# Sequence edits at the interface of a nanobody and an Aspergillus DRBM domain-containing protein

Target, a DRBM domain-containing protein from Aspergillus: MPVQPANNASAPRTTWQQQLEEHCEAHKRSKPLFRLFTERRGGRTAWTCIATIDGVQYPARFWYDGKYSDNAIEDAAEKALNILSPQTSRNTRYPGQIYP

Starting binder, a nanobody (VHH) numbered sequentially along its chain: QVQLVESGGGLVQAGGSLRLSCAASGSISSINNMGWYRQAPGKQRELVAAIASDGDTSYADSVKGRFTISRDNAKNTVYLQMNSLKPGDTAVYYCNLRLYVGGAFKAYWGQGTQVTVSS

The site on the target comprised a strand surface including Phe37, Thr48, Ile50 and Pro59, a loop bearing Arg61, Phe62 and Trp63, the helical residue Lys79, and a tail ending in Tyr99 and Pro100. At the start, the nanobody's CDR3 lay against the strands, CDR2 faced the loop and Lys79, and residues from CDR1, CDR2 and the framework gathered around the tail.

All structures were computed, and the effect of each edit was inferred from modelling rather than measured. Each candidate was built from, and compared with, the best design at that point, called the parent.

## CDR2 and CDR1 beside the target's 59–62 segment

With glutamate in place of Ala52 in CDR2, the binder was predicted to bind worse, and the parent was kept. The alanine had only grazed the target's Arg61, and the candidate could not be placed with confidence. Although an acid might seem to suit a nearby arginine, there may have been too little room for it.

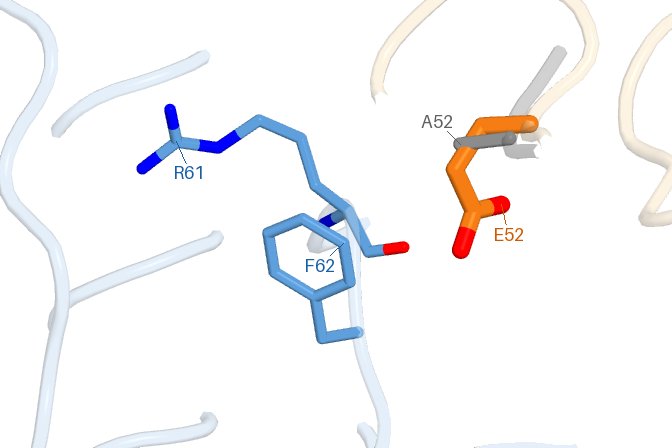
Glutamate in place of Ala52, overlaid on the parent's pose near target Arg61 and Phe62, with the old side chain gray, the new one orange and target residues blue. Throughout, dashed lines are the polar contacts of just the one model drawn; the text follows the consensus of the predictions, so the two can differ.

Following two CDR2 edits, glutamate in place of Asp56 and alanine in place of Ser58, the modelled complex was more stable, and this candidate became the parent. Asp56 had formed a salt bridge with the target's Arg61 and rested against its Phe62, whereas Glu56 simply packed against Arg61. Ser58 had hydrogen-bonded to the target's Tyr99, while Ala58 leaned on Phe62. The binder's Asp54 also gained packing against target Lys79. Closer packing may have outweighed the two lost polar bonds, but neither edit could be credited alone.

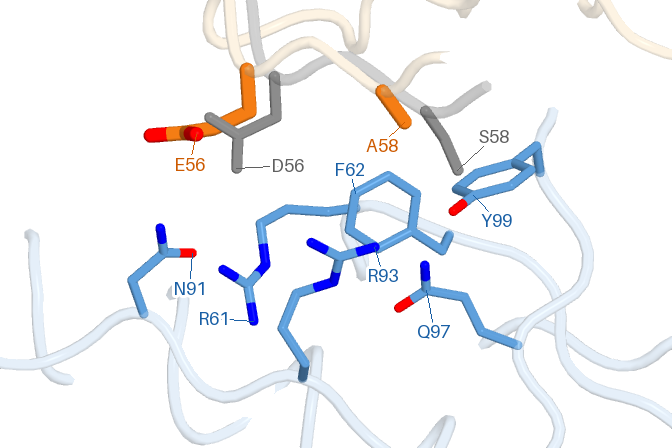
Glutamate in place of Asp56 and alanine in place of Ser58, with target Arg61, Phe62, Arg93 and Tyr99.

Given glutamate in place of Ile31 in CDR1, the binder was expected to hold the target far less tightly, and the edit was dropped. The isoleucine had lain against the target's Gln57 and Pro59, and no reliable pose emerged without it. A proline ring offers a nonpolar surface, which probably suited the branched hydrocarbon better than a carboxylate.

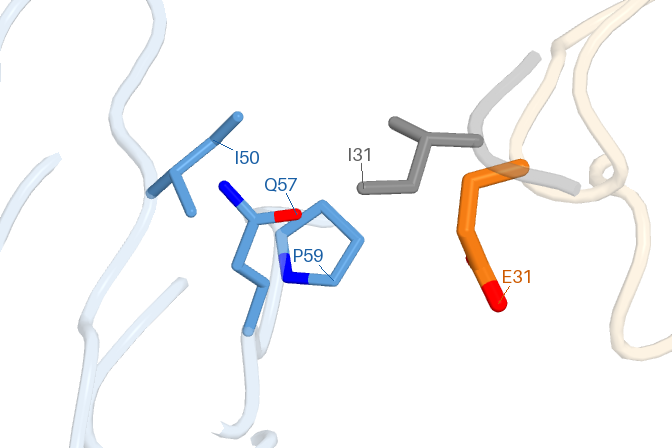
Glutamate in place of Ile31, overlaid on the parent's pose near target Ile50, Gln57 and Pro59.

## CDR3 and the target's strands

Predicted binding strength with glutamate in place of Leu99 in CDR3 was higher than for the parent, and the edit was carried forward. Neither side chain touched the target consistently, but the pose shifted. The binder's Asn33 gained a hydrogen bond to the backbone of target Pro100. Its Tyr37 moved from Pro100 to target Arg41, its Ala52 moved from target Arg61 to Pro100, and its Asp54 lost the packing against Lys79. The benefit was presumably indirect, perhaps through loop shape or overall charge.

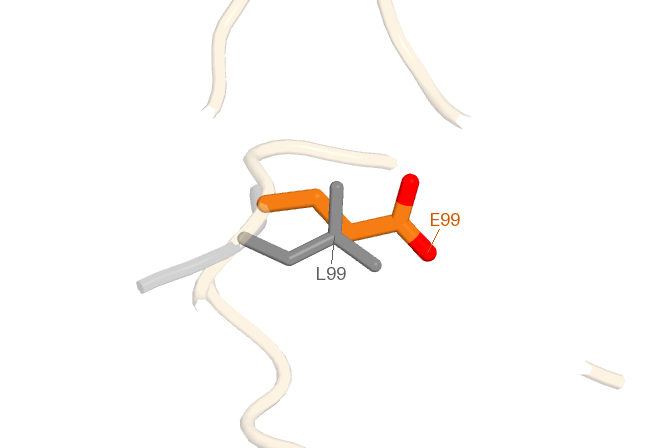
Glutamate in place of Leu99, with no target residue close enough to be drawn.

With tryptophan in place of Gly103, also in CDR3, the binder ended up binding far worse in the model and was set aside. The glycine backbone had hydrogen-bonded to the target's Arg35, and the candidate had no dependable pose. Glycine permits close approach and backbone angles that other residues resist, and either property could have mattered here.

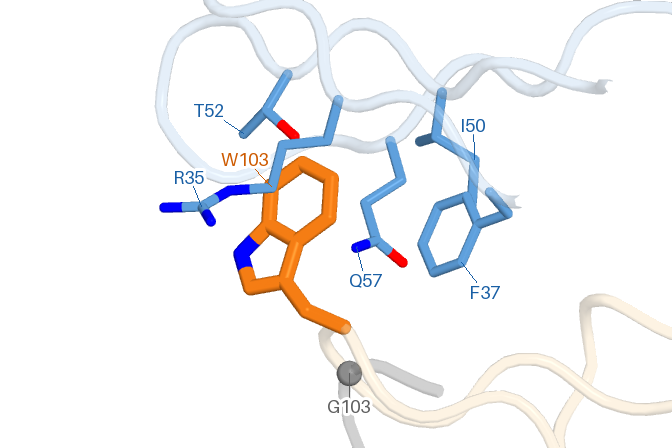
Tryptophan in place of Gly103, with target Arg35, Phe37 and Ile50.

## Position 52 and the charged contacts

Following aspartate in place of both Ala52 and Glu56, the computed complex was far less stable, so the parent stood. In the parent, Ala52 sat against the target's Pro100, and Glu56 by now packed on target Arg61 and Phe62 and formed a salt bridge with Arg93. In the shifted pose, Asp52 paired with target Lys79, but the shorter Asp56 only brushed Arg61 and Lys79. The binder's Asn33 lost its hold on Pro100, although its Tyr37 gained a hydrogen bond to that residue's backbone. The new salt bridge apparently did not make up for the losses.

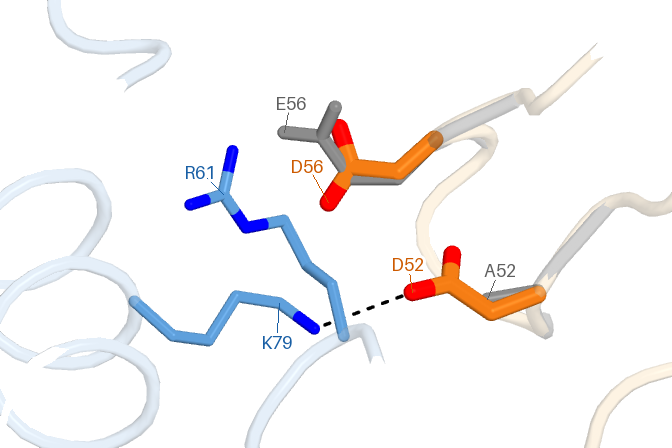
Aspartate in place of Ala52 and Glu56, with the parent laid onto the new pose near target Arg61 and Lys79.

A candidate with leucine in place of Ala52 and asparagine in place of Arg98 was predicted to bind far less tightly and was not retained. No convincing pose was found. In CDR3, Arg98 had paired with the target's Glu39 and packed against Trp63, despite the like charge of target Arg41 nearby. Asparagine lacks both its charge and its reach, while leucine may have crowded the target's Pro100. Either edit could have been responsible, though every enlargement of Ala52 had accompanied a predicted loss.

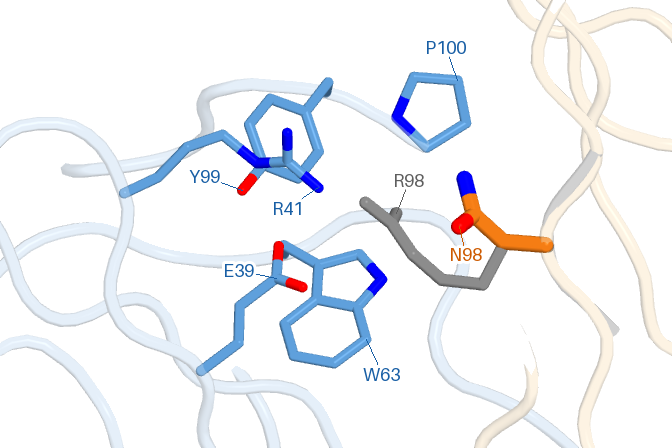
Asparagine in place of Arg98, overlaid on the parent's pose near target Glu39, Arg41 and Trp63.

## Packing against the strands and the tail

Binding strength with isoleucine in place of Tyr100 in CDR3 appeared far lower in the model, and the edit was rejected. The tyrosine had covered the target's Phe37, Ile50 and Gln57, while the candidate's placement was uncertain. Hydrophobicity alone seemed insufficient on this patch, which probably called for the breadth and reach of a flat aromatic ring.

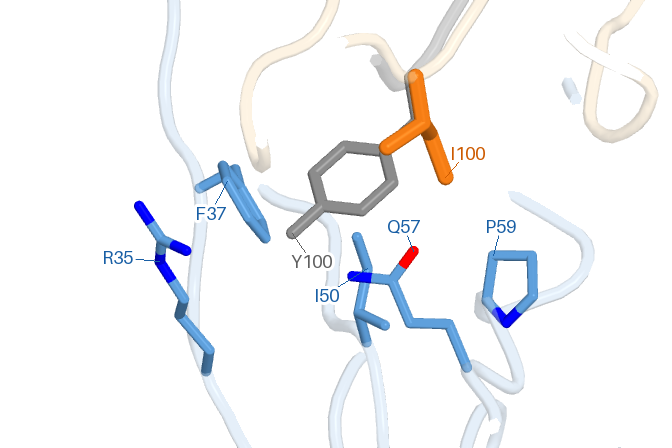
Isoleucine in place of Tyr100, with target Arg35, Phe37, Ile50, Gln57 and Pro59.

With threonine in place of Ala58 together with isoleucine in place of Tyr100, the binder was predicted to bind far worse, and the parent remained. Ala58 had come to rest against the target's Tyr99, and Tyr100 against the strands, but this candidate did not settle into a credible pose. Because the isoleucine edit had caused a large predicted loss by itself, little could be concluded about threonine except that it offered no rescue.

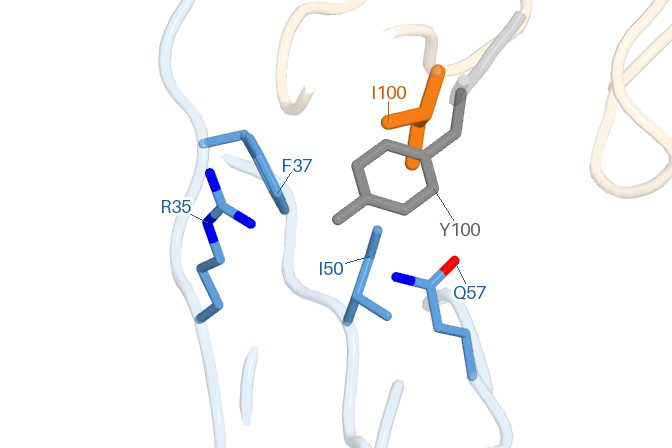
Isoleucine in place of Tyr100 in the doubly edited candidate, with target Arg35, Phe37, Ile50 and Gln57.

Following glutamate in place of Ala50 and valine in place of Ala58, the modelled complex was far less stable, and neither edit was kept. These CDR2 alanines had packed against the target's Pro100 and Tyr99, respectively. The new arrangement could not be resolved with confidence. Larger side chains may have left too little space for the tail, and glutamate would have put a charge against a proline ring, but the two effects were not separated.

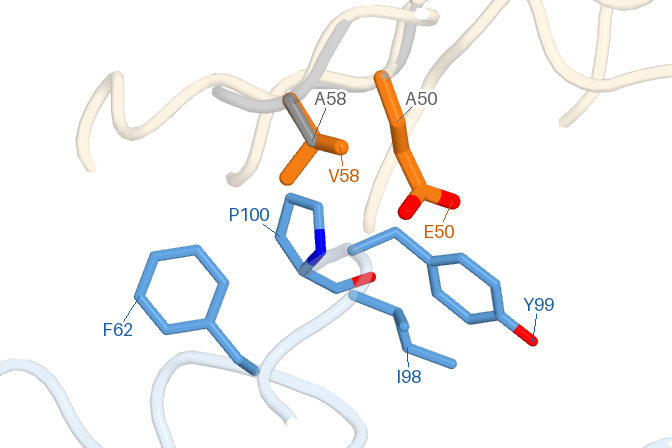
Glutamate in place of Ala50 and valine in place of Ala58, overlaid on the parent's pose near target Phe62, Ile98, Tyr99 and Pro100.

With asparagine in place of Ile31 and leucine in place of Thr57, the binder was expected to bind far less tightly and was discarded. The pose moved, and Asn31 made no lasting contact where isoleucine had met the target's Pro59. Position 57 in CDR2 stayed marginal: threonine had skimmed target Phe62 and Pro100, and leucine skimmed only Phe62. The lost packing at position 31 was the likelier cause, consistent with the earlier glutamate edit there.

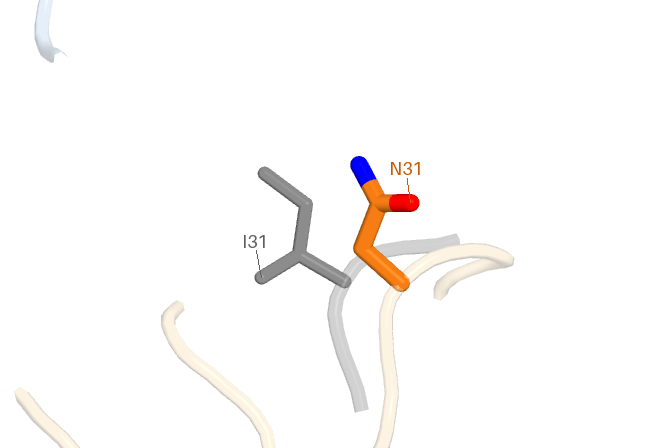
Asparagine in place of Ile31, with the parent laid onto the new pose and no target residue close enough to be drawn.

Computed binding strength for leucine in place of Ile31 combined with aspartate in place of Tyr100 was far below the parent's, and the candidate went no further. It yielded no trustworthy pose to compare with the parent's contacts at target Pro59, Phe37, Ile50 and Gln57. Replacing a ring with a short acid on a largely nonpolar patch could plausibly account for the result, so the effect of the conservative leucine edit remained unknown.

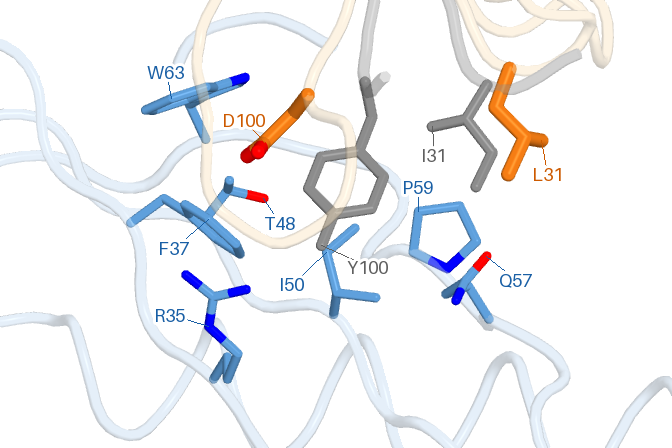
Leucine in place of Ile31 and aspartate in place of Tyr100, overlaid on the parent's pose near target Phe37, Ile50, Gln57 and Pro59.

## The 103–105 segment of CDR3

With asparagine in place of Glu56 and isoleucine in place of Gly103, the binder came out binding far worse in the prediction, leaving the parent unchanged. Its position on the target was unclear. Neutral asparagine could not reproduce the glutamate's salt bridge with target Arg93, and isoleucine added bulk where the backbone had bonded to target Arg35. Both edits were plausible contributors.

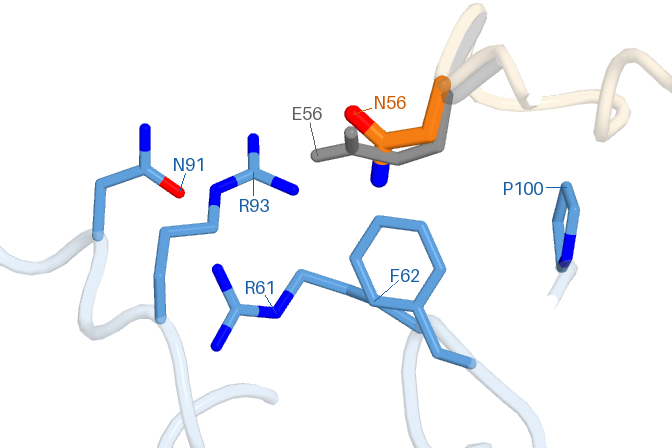
Asparagine in place of Glu56, overlaid on the parent's pose near target Arg61, Phe62 and Arg93.

Following valine in place of Gly103 alone, the predicted complex was far less stable, and glycine was retained. Again there was no reliable pose in which to assess the bond to the target's Arg35. Together with the tryptophan and isoleucine candidates, this suggested that the position had little tolerance for a side chain, although none smaller than valine was tried.

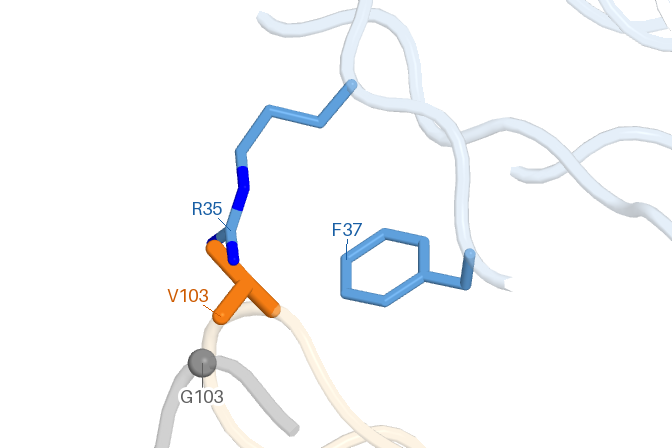
Valine in place of Gly103, overlaid on the parent's pose near target Arg35 and Phe37.

Given tyrosine in place of Phe105, the binder was predicted to grip the target far less tightly, and the edit was abandoned. The phenylalanine had nestled among the target's Phe37, Thr48, Ile50 and Trp63, whereas the candidate could not be confidently positioned. The only difference was a hydroxyl group, which may have lacked either room or a hydrogen-bond partner in this mostly nonpolar pocket.

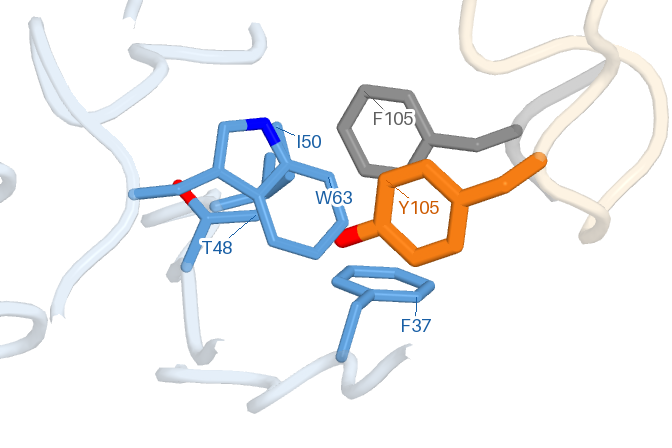
Tyrosine in place of Phe105, overlaid on the parent's pose near target Phe37, Thr48, Ile50 and Trp63.

## Around the target's Pro100 and Lys79

Modelled binding strength with leucine in place of Thr57 and tryptophan in place of Asn96 exceeded the parent's, and this candidate replaced it. Leu57, like threonine, made only glancing contact with the target's Phe62 and Pro100. In CDR3, Trp96 just reached target Arg41, where asparagine had made no regular contact with the target. The binder's Ala52 stopped packing against Pro100. These small changes did not explain the gain or assign it to either edit. Leu57 was evidently tolerated here, however, which further implicated Asn31 in their earlier pairing.

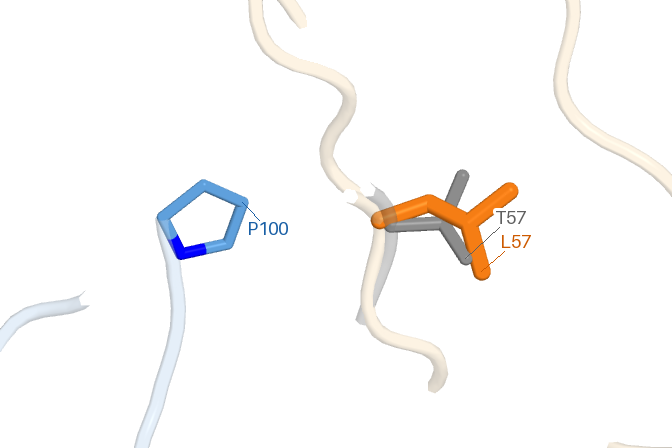
Leucine in place of Thr57, with target Pro100.

With threonine in place of Asn33 in CDR1, the binder was predicted to bind better and became the parent. Asparagine had both packed against the target's Pro100 and hydrogen-bonded to its backbone, while threonine kept only the packing. Its methyl group may have suited the proline ring, but the contacts alone did not account for the improvement.

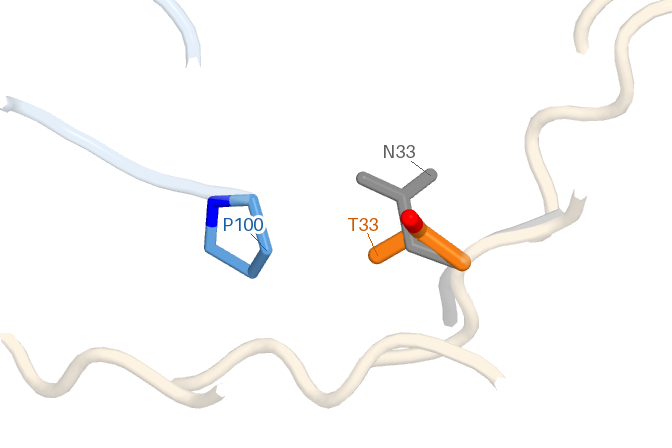
Threonine in place of Asn33, with target Pro100.

Following asparagine in place of Asp54 in CDR2, the computed complex was far less stable, and the parent was kept. The aspartate had formed a salt bridge with the target's Lys79, and the candidate lacked a well-defined pose. Since asparagine is nearly the same size and shape, the missing negative charge was the most likely reason.

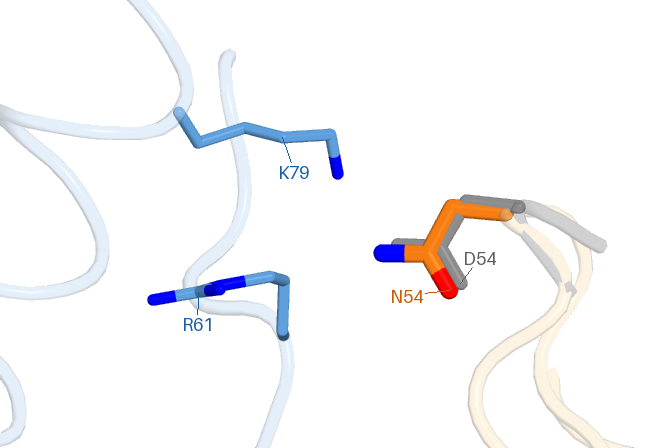
Asparagine in place of Asp54, overlaid on the parent's pose near target Arg61 and Lys79.

## The resulting interface

The best design overall carried Thr33, Glu56, Leu57, Ala58, Trp96 and Glu99. It was predicted to bind far better than the starting nanobody, and its interface was modelled with confidence.

Final sequence: QVQLVESGGGLVQAGGSLRLSCAASGSISSINTMGWYRQAPGKQRELVAAIASDGELAYADSVKGRFTISRDNAKNTVYLQMNSLKPGDTAVYYCWLREYVGGAFKAYWGQGTQVTVSS

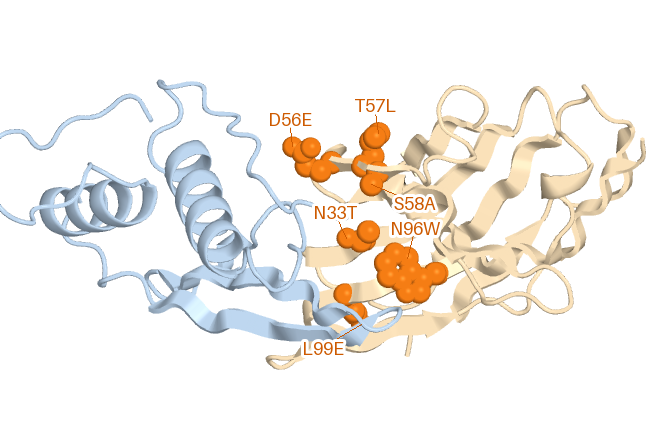
The whole final complex, with the target pale blue, the binder pale orange and side chains that differ from the start as orange spheres.

On the target's strands, the predictions favored two aromatic binder residues: Phe105 in the pocket formed by Phe37, Thr48, Ile50 and Trp63, and Tyr100 across Phe37, Ile50 and Gln57. In the final model, the binder's Tyr100 and the backbone of its Gly103 both hydrogen-bonded to target Arg35, and its nonpolar Ile31 covered target Gln57 and Pro59.

Facing the target's basic residues, they favored acids at particular positions, with Asp54 paired to Lys79 and the longer Glu56 reaching Arg93. Around the target's Tyr99 and Pro100, they favored compact side chains, namely Thr33, Ala50 and Ala58, with alanine also retained at position 52. The binder's Arg98 packed against target Trp63 and bonded to the backbone of Pro100, although the evidence for positions 50, 58 and 98 came only from paired edits.

The predictions argued against a polar residue at binder position 31, a larger one at 52, loss of the charge at 54, loss of the ring at 100, added bulk at 103 and a hydroxyl at 105. The edits that were retained lay around or outside these anchors and left them intact.